Substitutions in a minibinder against the protease Prp

A valine on a helix of the target lies where a phenylalanine, a threonine and a tyrosine of the binder converge. The target is the ribosomal processing cysteine protease Prp from Eubacteriales, and the binder is a helical minibinder of 74 residues.

Target sequence: MIRARFYGSSKAWEGFTLEGHAGFEDSGRDVVCAAVSALAQAALGGILDVVEARADYQLCDNGALSIRLSDETDERKREDVHLLCEVLRQSLEGIEHDFGQYLKVSTD

Starting binder: SSSSSSLLIIFKDILKFLEVVKETKLNKKLKRYYIKQLIKIFKNFIEAKGSSSESAEEALKALKEIFNDFFKEF

The two are predicted to dock like this:
């Protein structure tokens, strides 16, 4: 099971983590893992490369990843990060609705 | 074949994502970035998990047209 967790609040997301079983799976689970990983990496890239926000992040070979704002005081950058996270969260909730046996989405 | 069914469901779930991007207050730079990433995601799904390569090219073309309709400057 993949677990996605969002840091902050629904009005001010600060980042997210993606963890869980990303290894060898059957075809159905592989598709869900690939979709979730790709969407999360797109959000992480948006935070780091487009917004250029100050954040701590980790990308692991097993597919686990995390990113969280650290010392970012620019309110516009914080709002852009919040919006990127909200887009990801709503996307993953859509996938969770159809694939809840493979994906769980939670918030702090 | 079960791969194909899951791919279609995931594809529909990711297409709903377009409404989320459209309705979010992201600036044009970030919307453009996200549209490009979505095209890459769909391309990877079609090539790695999907049907024939001809279907993949047609799906990508259709996606680009949908994105242009929503954002004008895809």
């Amino acid at each position: 099971m993949i677990r996605a967790r969002f840091y902050g609040s629904s009005k001010a997301w600060e980042g997210f983590t993606l963890e869980g079983h990303a290894g060898f799976e059957d075809s159905g689970r592989d598709v869900v893992c690939a979709a979730v990983s790709a969407l999360a990496q797109a959000a992480l890239g948006g935070i780091l490369d487009v917004v250029e926000a100050r954040a701590d992040y980790q990308l692991c070979d097993n597919g686990a990843l995390s990113i969280r704002l650290s010392d970012e005081t620019d309110e516009r950058k914080r709002e852009d990060v919040h919006l990127l996270c909200e887009v990801l969260r709503q996307s993953l909730e859509g996938i969770e609705h159809d694939f809840g046996q493979y994906l769980k989405v939670s918030t702090d | 074949s079960s791969s194909s069914s899951s791919l279609l469901i995931i594809f529909k779930d990711i297409l709903k994502f377009l409404e989320v991007v459209k309705e979010t207050k992201l600036n044009k730079k970030l919307k453009r970035y996200y549209i490009k990433q979505l095209i890459k995601i769909f391309k990877n799904f079609i090539e790695a998990k999907g049907s024939s390569s001809e279907s993949a090219e047609e799906a990508l073309k259709a996606l680009k047209e949908i994105f242009n309709d929503f954002f004008k400057e895809f």

Every structure and effect here comes from a computer prediction of the complex, not from measurement. Each mutant is compared with the parent sequence, meaning the best design so far.

Binder L15, in helix 1, has no steady contact with the target. Is L15I expected to bind better or worse than the parent sequence?

Prediction: Worse; modelled binding drops. The mutant cannot be placed on the target with confidence, which the contacts do not explain. L15 stays.

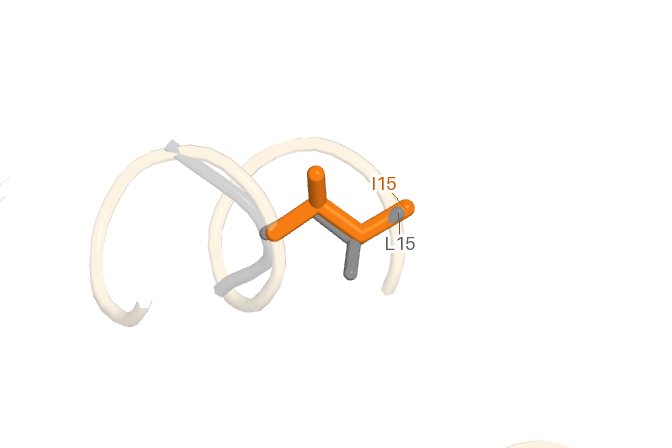
L15I, with the old side chain gray and the new one orange; target residues, blue in close-ups, are too distant to appear here. Throughout, dashed lines are the polar contacts of just the one model drawn; some don't hold up in repeat predictions, and the text doesn't count them.

Binder V20 touches target Q90, binder K29 touches target V50, and binder L30 meets target V50, V51 and D80. Does V20Q+K29I+L30F improve complementarity at the interface?

Prediction: No, computed binding worsens, and no reliable arrangement emerges. A polar glutamine or a bulky phenylalanine may fit poorly, but the effects cannot be separated. None is kept.

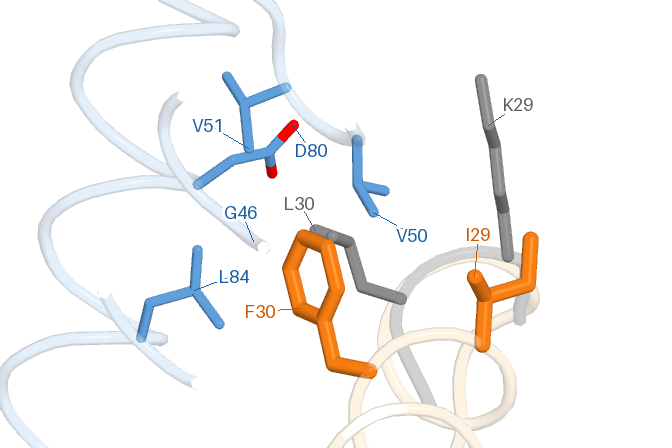
L30F and K29I beside target G46, V50, V51, D80 and L84.

With binder V20 still against target Q90 and binder K29 against target V50, does V20N+K29R lose or gain predicted affinity?

Prediction: It is expected to lose affinity. Its position on the target is too uncertain to give new contacts. Either substitution could be responsible, and both are set aside.

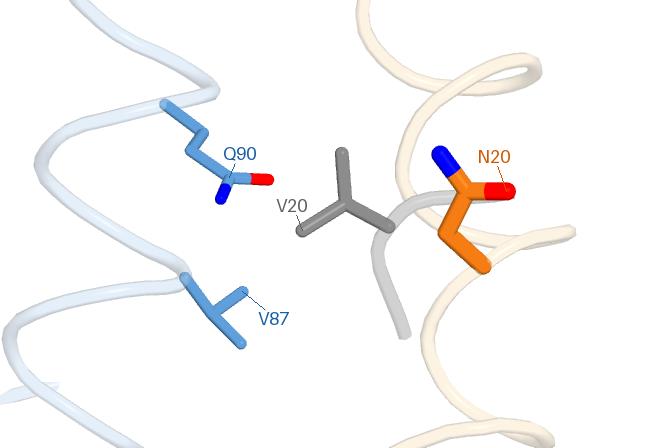
V20N beside target V87 and Q90.

Is the binder predicted to be worse after V20N alone, which changes only the valine resting on target Q90?

Prediction: Yes, it is modelled to bind worse, again without a dependable placement. The asparagine is therefore enough to do harm. Both amides tried here appear in poorer mutants, suggesting that the position prefers a nonpolar side chain. V20 stays.

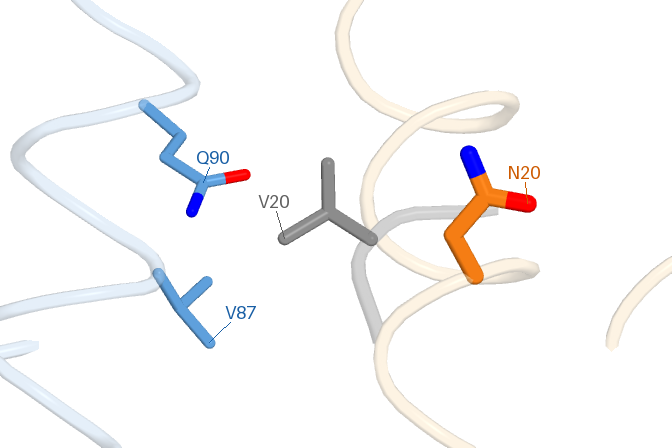
The single substitution V20N, with target V87 and Q90.

Binder S6 rests on target F99, binder L38 grazes target L39, and binder K49 lies against target V31. Is complex formation favoured or disfavoured by S6D+L38R+K49H?

Prediction: Disfavoured, and the computed complex is unreliable. New charges beside the target's nonpolar F99 and L39 are a plausible cost, although no substitution is isolated. The parent sequence stands.

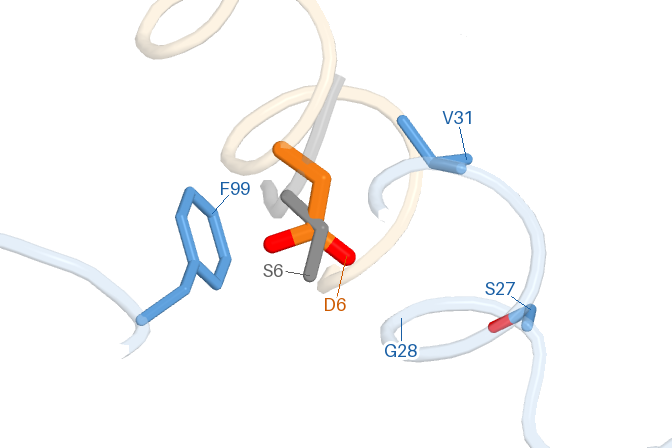
S6D among target S27, G28, V31 and F99.

Binder D13 sits near the like charge of target D98, and binder L30 touches target V50, V51 and D80. Binder Y33 lies over target G45, G46 and V50, hydrogen bonding to the backbone of target A42 and G46. Can D13Y+L30Y+Y33W be regarded as beneficial for engaging the target?

Prediction: No, it is computed to be detrimental, with no trustworthy binding geometry. Three larger aromatic side chains may be more than this surface can accommodate. All are discarded.

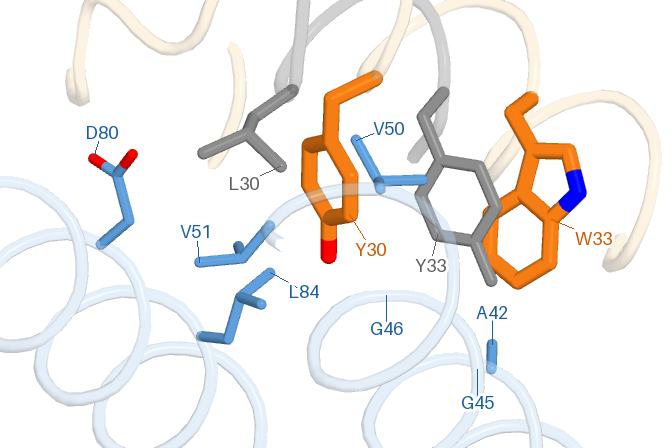
Y33W and L30Y with target A42, G45, G46, V50, V51, D80 and L84.

Binder I10 contacts target V31, V32, A35, I95 and F99. Binder D13 remains near target D98, and binder Y34 touches target A42 and V87. Should someone ordering I10L+D13I+Y34V expect better or worse binding than from the parent sequence?

Prediction: Far better; modelled binding improves greatly. The binder shifts on the target. Its L10 touches only target V31, its I13 settles against target A35 and I95, and its V34 just brushes target A42 and L84. Binder K12 gains a salt bridge to target D98, while binder I9 and L26 reach target V31 and V87, respectively. Binder S6, I9 and F17 lose their respective contacts with target F99, D98 and S91.

Trading a repelled carboxylate for a hydrophobic side chain is an attractive explanation, but the smaller residue at binder position 34 or the reshaped one at 10 could also allow the new fit. All three enter the parent sequence.

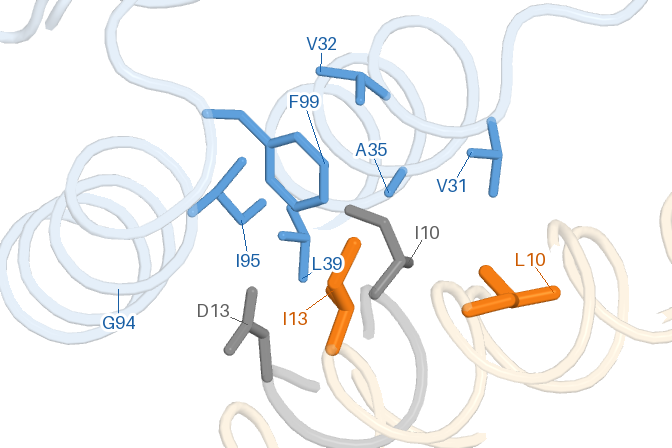
I10L and D13I with target V31, V32, A35, L39, G94, I95 and F99.

Binder I13 now lies against target A35 and I95, and binder K25, in a loop, touches target L83. Does I13V+K25R lose or gain predicted affinity?

Prediction: It loses computed affinity. Binder V13 keeps both partners, but R25 only skims target L83, and the salt bridge from binder K12 to target D98 disappears. The shorter valine may fill its space less well, though the arginine could also contribute. Neither is retained.

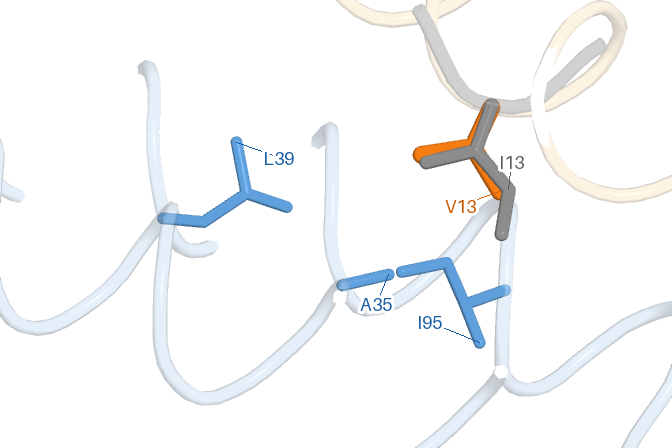
I13V beside target A35, L39 and I95.

Binder T24, in the loop between helices 1 and 2, rests on target V87. Does T24L improve complementarity?

Prediction: No, modelled binding worsens sharply. The leucine touches target E86 as well as V87, and binder N27 gains a hydrogen bond to target D80, so added contacts need not mean a better interface. The small, polar threonine may suit the loop's shape or the nearby acid better. T24 stays.

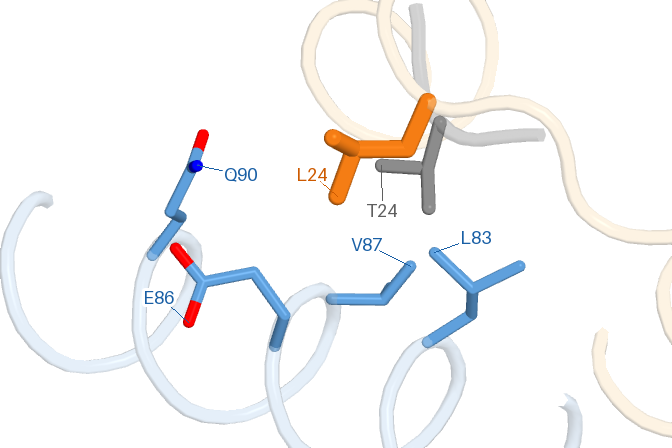
T24L with target L83, E86, V87 and Q90.

Binder K29, in helix 2, leans on target V50. Is the binder expected to be worse after K29R?

Prediction: Yes, it is computed to bind worse. Arginine keeps both the positive charge and the contact with target V50, so the contacts offer no clear reason. K29 stays.

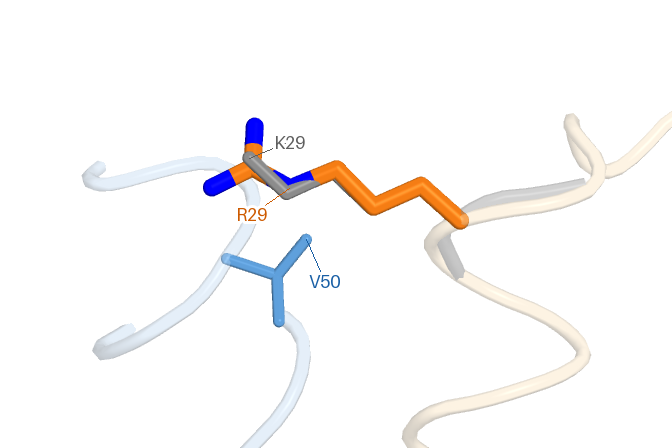
K29R next to target V50.

Binder L30 sits among target G46, V50, V51 and D80. Is complex formation favoured or disfavoured by L30I?

Prediction: Favoured in the computed complex. The isoleucine keeps target V51 and D80 and exchanges G46 and V50 for L84, while binder L26 loses contact with target V87. Isoleucine is the same size as leucine but branches closer to the backbone, so the gain probably comes from shape. L30I joins the parent sequence.

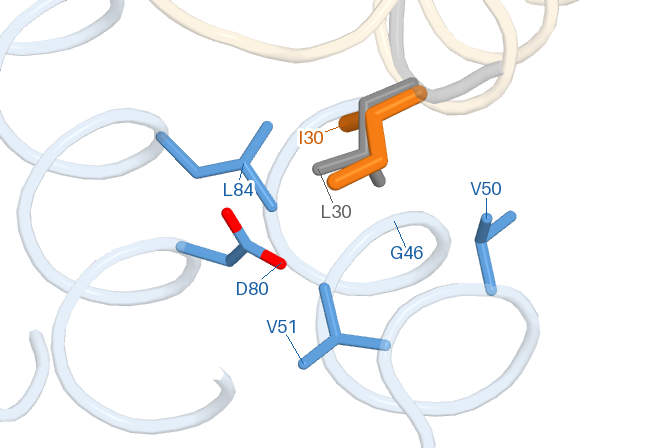
L30I among target G46, V50, V51, D80 and L84.

In this new parent sequence, binder T24 still touches target V87. Can T24L be regarded as beneficial here?

Prediction: No, it is expected to be strongly detrimental. The leucine again meets target E86 and V87. A large loss with either residue at binder position 30 points to a problem local to the loop. T24 is kept.

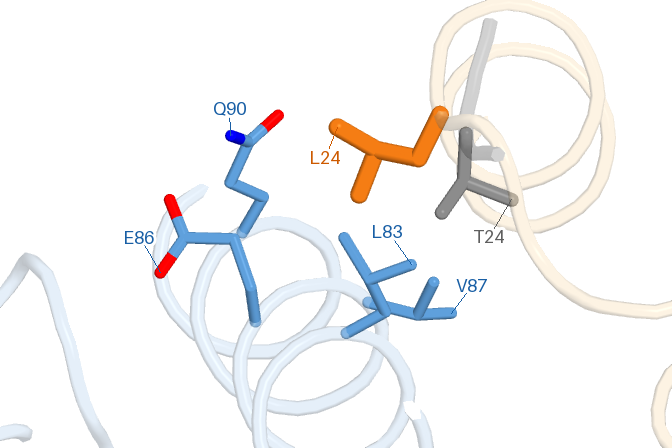
T24L beside target L83, E86, V87 and Q90.

In helix 2, binder L38 covers target A38, L39 and A42, and binder F42 touches target A35 and A38. Is L38K+F42L expected to bind better or worse than the parent sequence?

Prediction: Far worse; modelled binding drops steeply, and the binder finds no convincing position. As with the earlier mutant containing L38R, a charge facing a nonpolar target helix may be costly, but the loss of the aromatic ring could matter too. Neither substitution is kept.

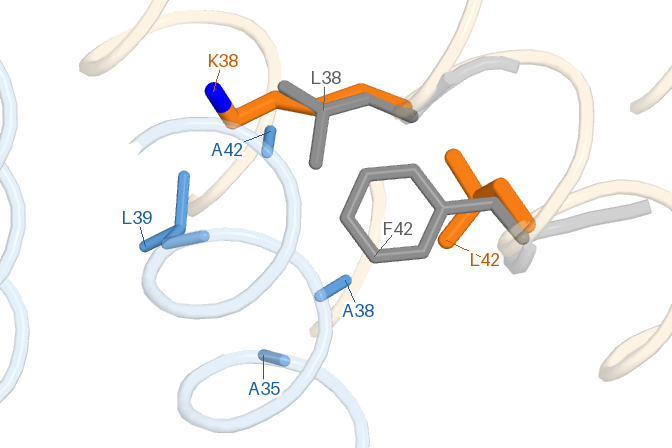
L38K and F42L with target A35, A38, L39 and A42.

Binder V21 only just reaches target V87, and binder E57, in helix 3, has no stable target contact. Does V21M+E57K improve complementarity?

Prediction: Yes, computed binding improves. Binder M21 lies against target V87, binder Y33 gains contact with target D49, and binder K57 still has no steady partner. The longer, flexible methionine plausibly closes a gap, although an indirect effect of the charge reversal cannot be excluded. Both are carried forward.

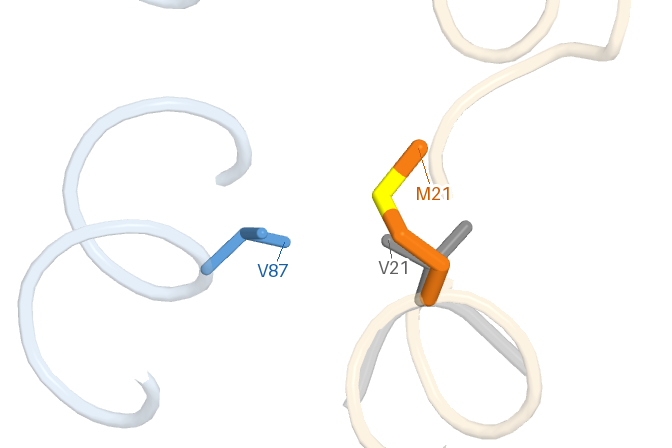
V21M next to target V87.

Binder K25 now grazes target L83, while binder F45 spreads across target R29, D30, V31 and A34. Does K25I+F45M lose or gain predicted affinity?

Prediction: It is expected to lose a great deal. Binder I25 still only grazes target L83, and binder M45 retains just target A34. Binder L10 leaves target V31, and target E25 loses both its hydrogen bond with binder S6 and its salt bridge with binder K49. The broad ring probably steadies this end of the interface, though F45M is not tested alone. The parent sequence stands.

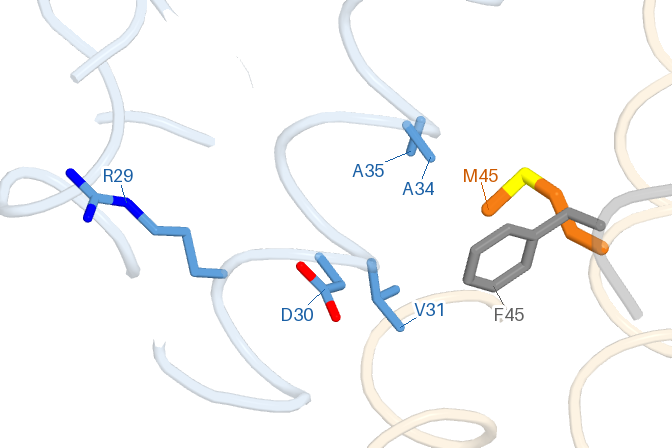
F45M with target R29, D30, V31, A34 and A35.

Binder L38 contacts target A38, L39 and A42. Is the binder predicted to be worse after L38A?

Prediction: No, it is modelled to bind about the same. The new alanine makes only glancing contact with target L39 and A42, but binder V34 now meets target A42 and binder F42 meets target L39. These neighbours seem to compensate. The earlier losses with lysine or arginine here thus more likely reflect charge or the accompanying substitutions than the missing leucine. L38A is not carried forward.

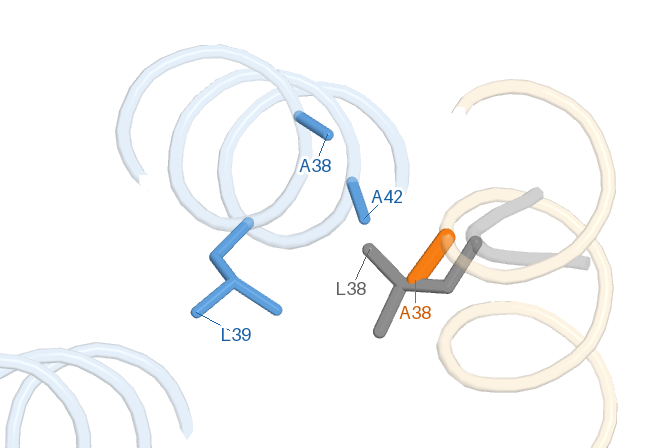
L38A beside target A38, L39 and A42.

The best design overall carries I10L+D13I+V21M+L30I+Y34V+E57K. It is predicted to bind far better than the starting binder, and its interface is modelled with confidence.

Final binder: SSSSSSLLILFKIILKFLEVMKETKLNKKIKRYVIKQLIKIFKNFIEAKGSSSESAKEALKALKEIFNDFFKEF

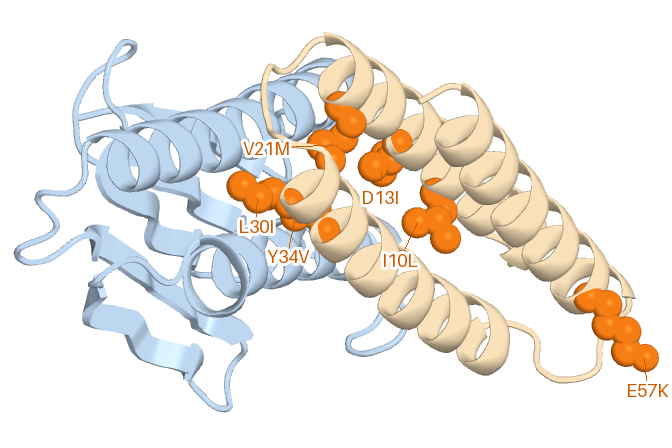
The whole final complex, with the target pale blue, the binder pale orange, and side chains that differ from the start shown as orange spheres.

The predictions favour a mostly hydrophobic face built from two binder helices. On helix 1, this means isoleucine at 13 against target A35 and I95, with phenylalanine at 17, valine at 20 and methionine at 21 around target V87. On helix 2, it means isoleucine at 30 against target V51 and L84, tyrosine at 33 over target G45 and G46, and phenylalanine at 45 across target R29, D30, V31 and A34. Salt bridges from binder K12 to target D98 and from binder K49 to target E25 flank this face. Among the gains, only L30I is isolated; the others are supported as groups.

The predictions also favour keeping binder L15, T24 and K29, while binder position 38 tolerates either leucine or alanine. They argue against leucine at binder position 24 and asparagine at 20 and, less certainly, against a positive charge at 38, an acid at 13 or the loss of the ring at 45.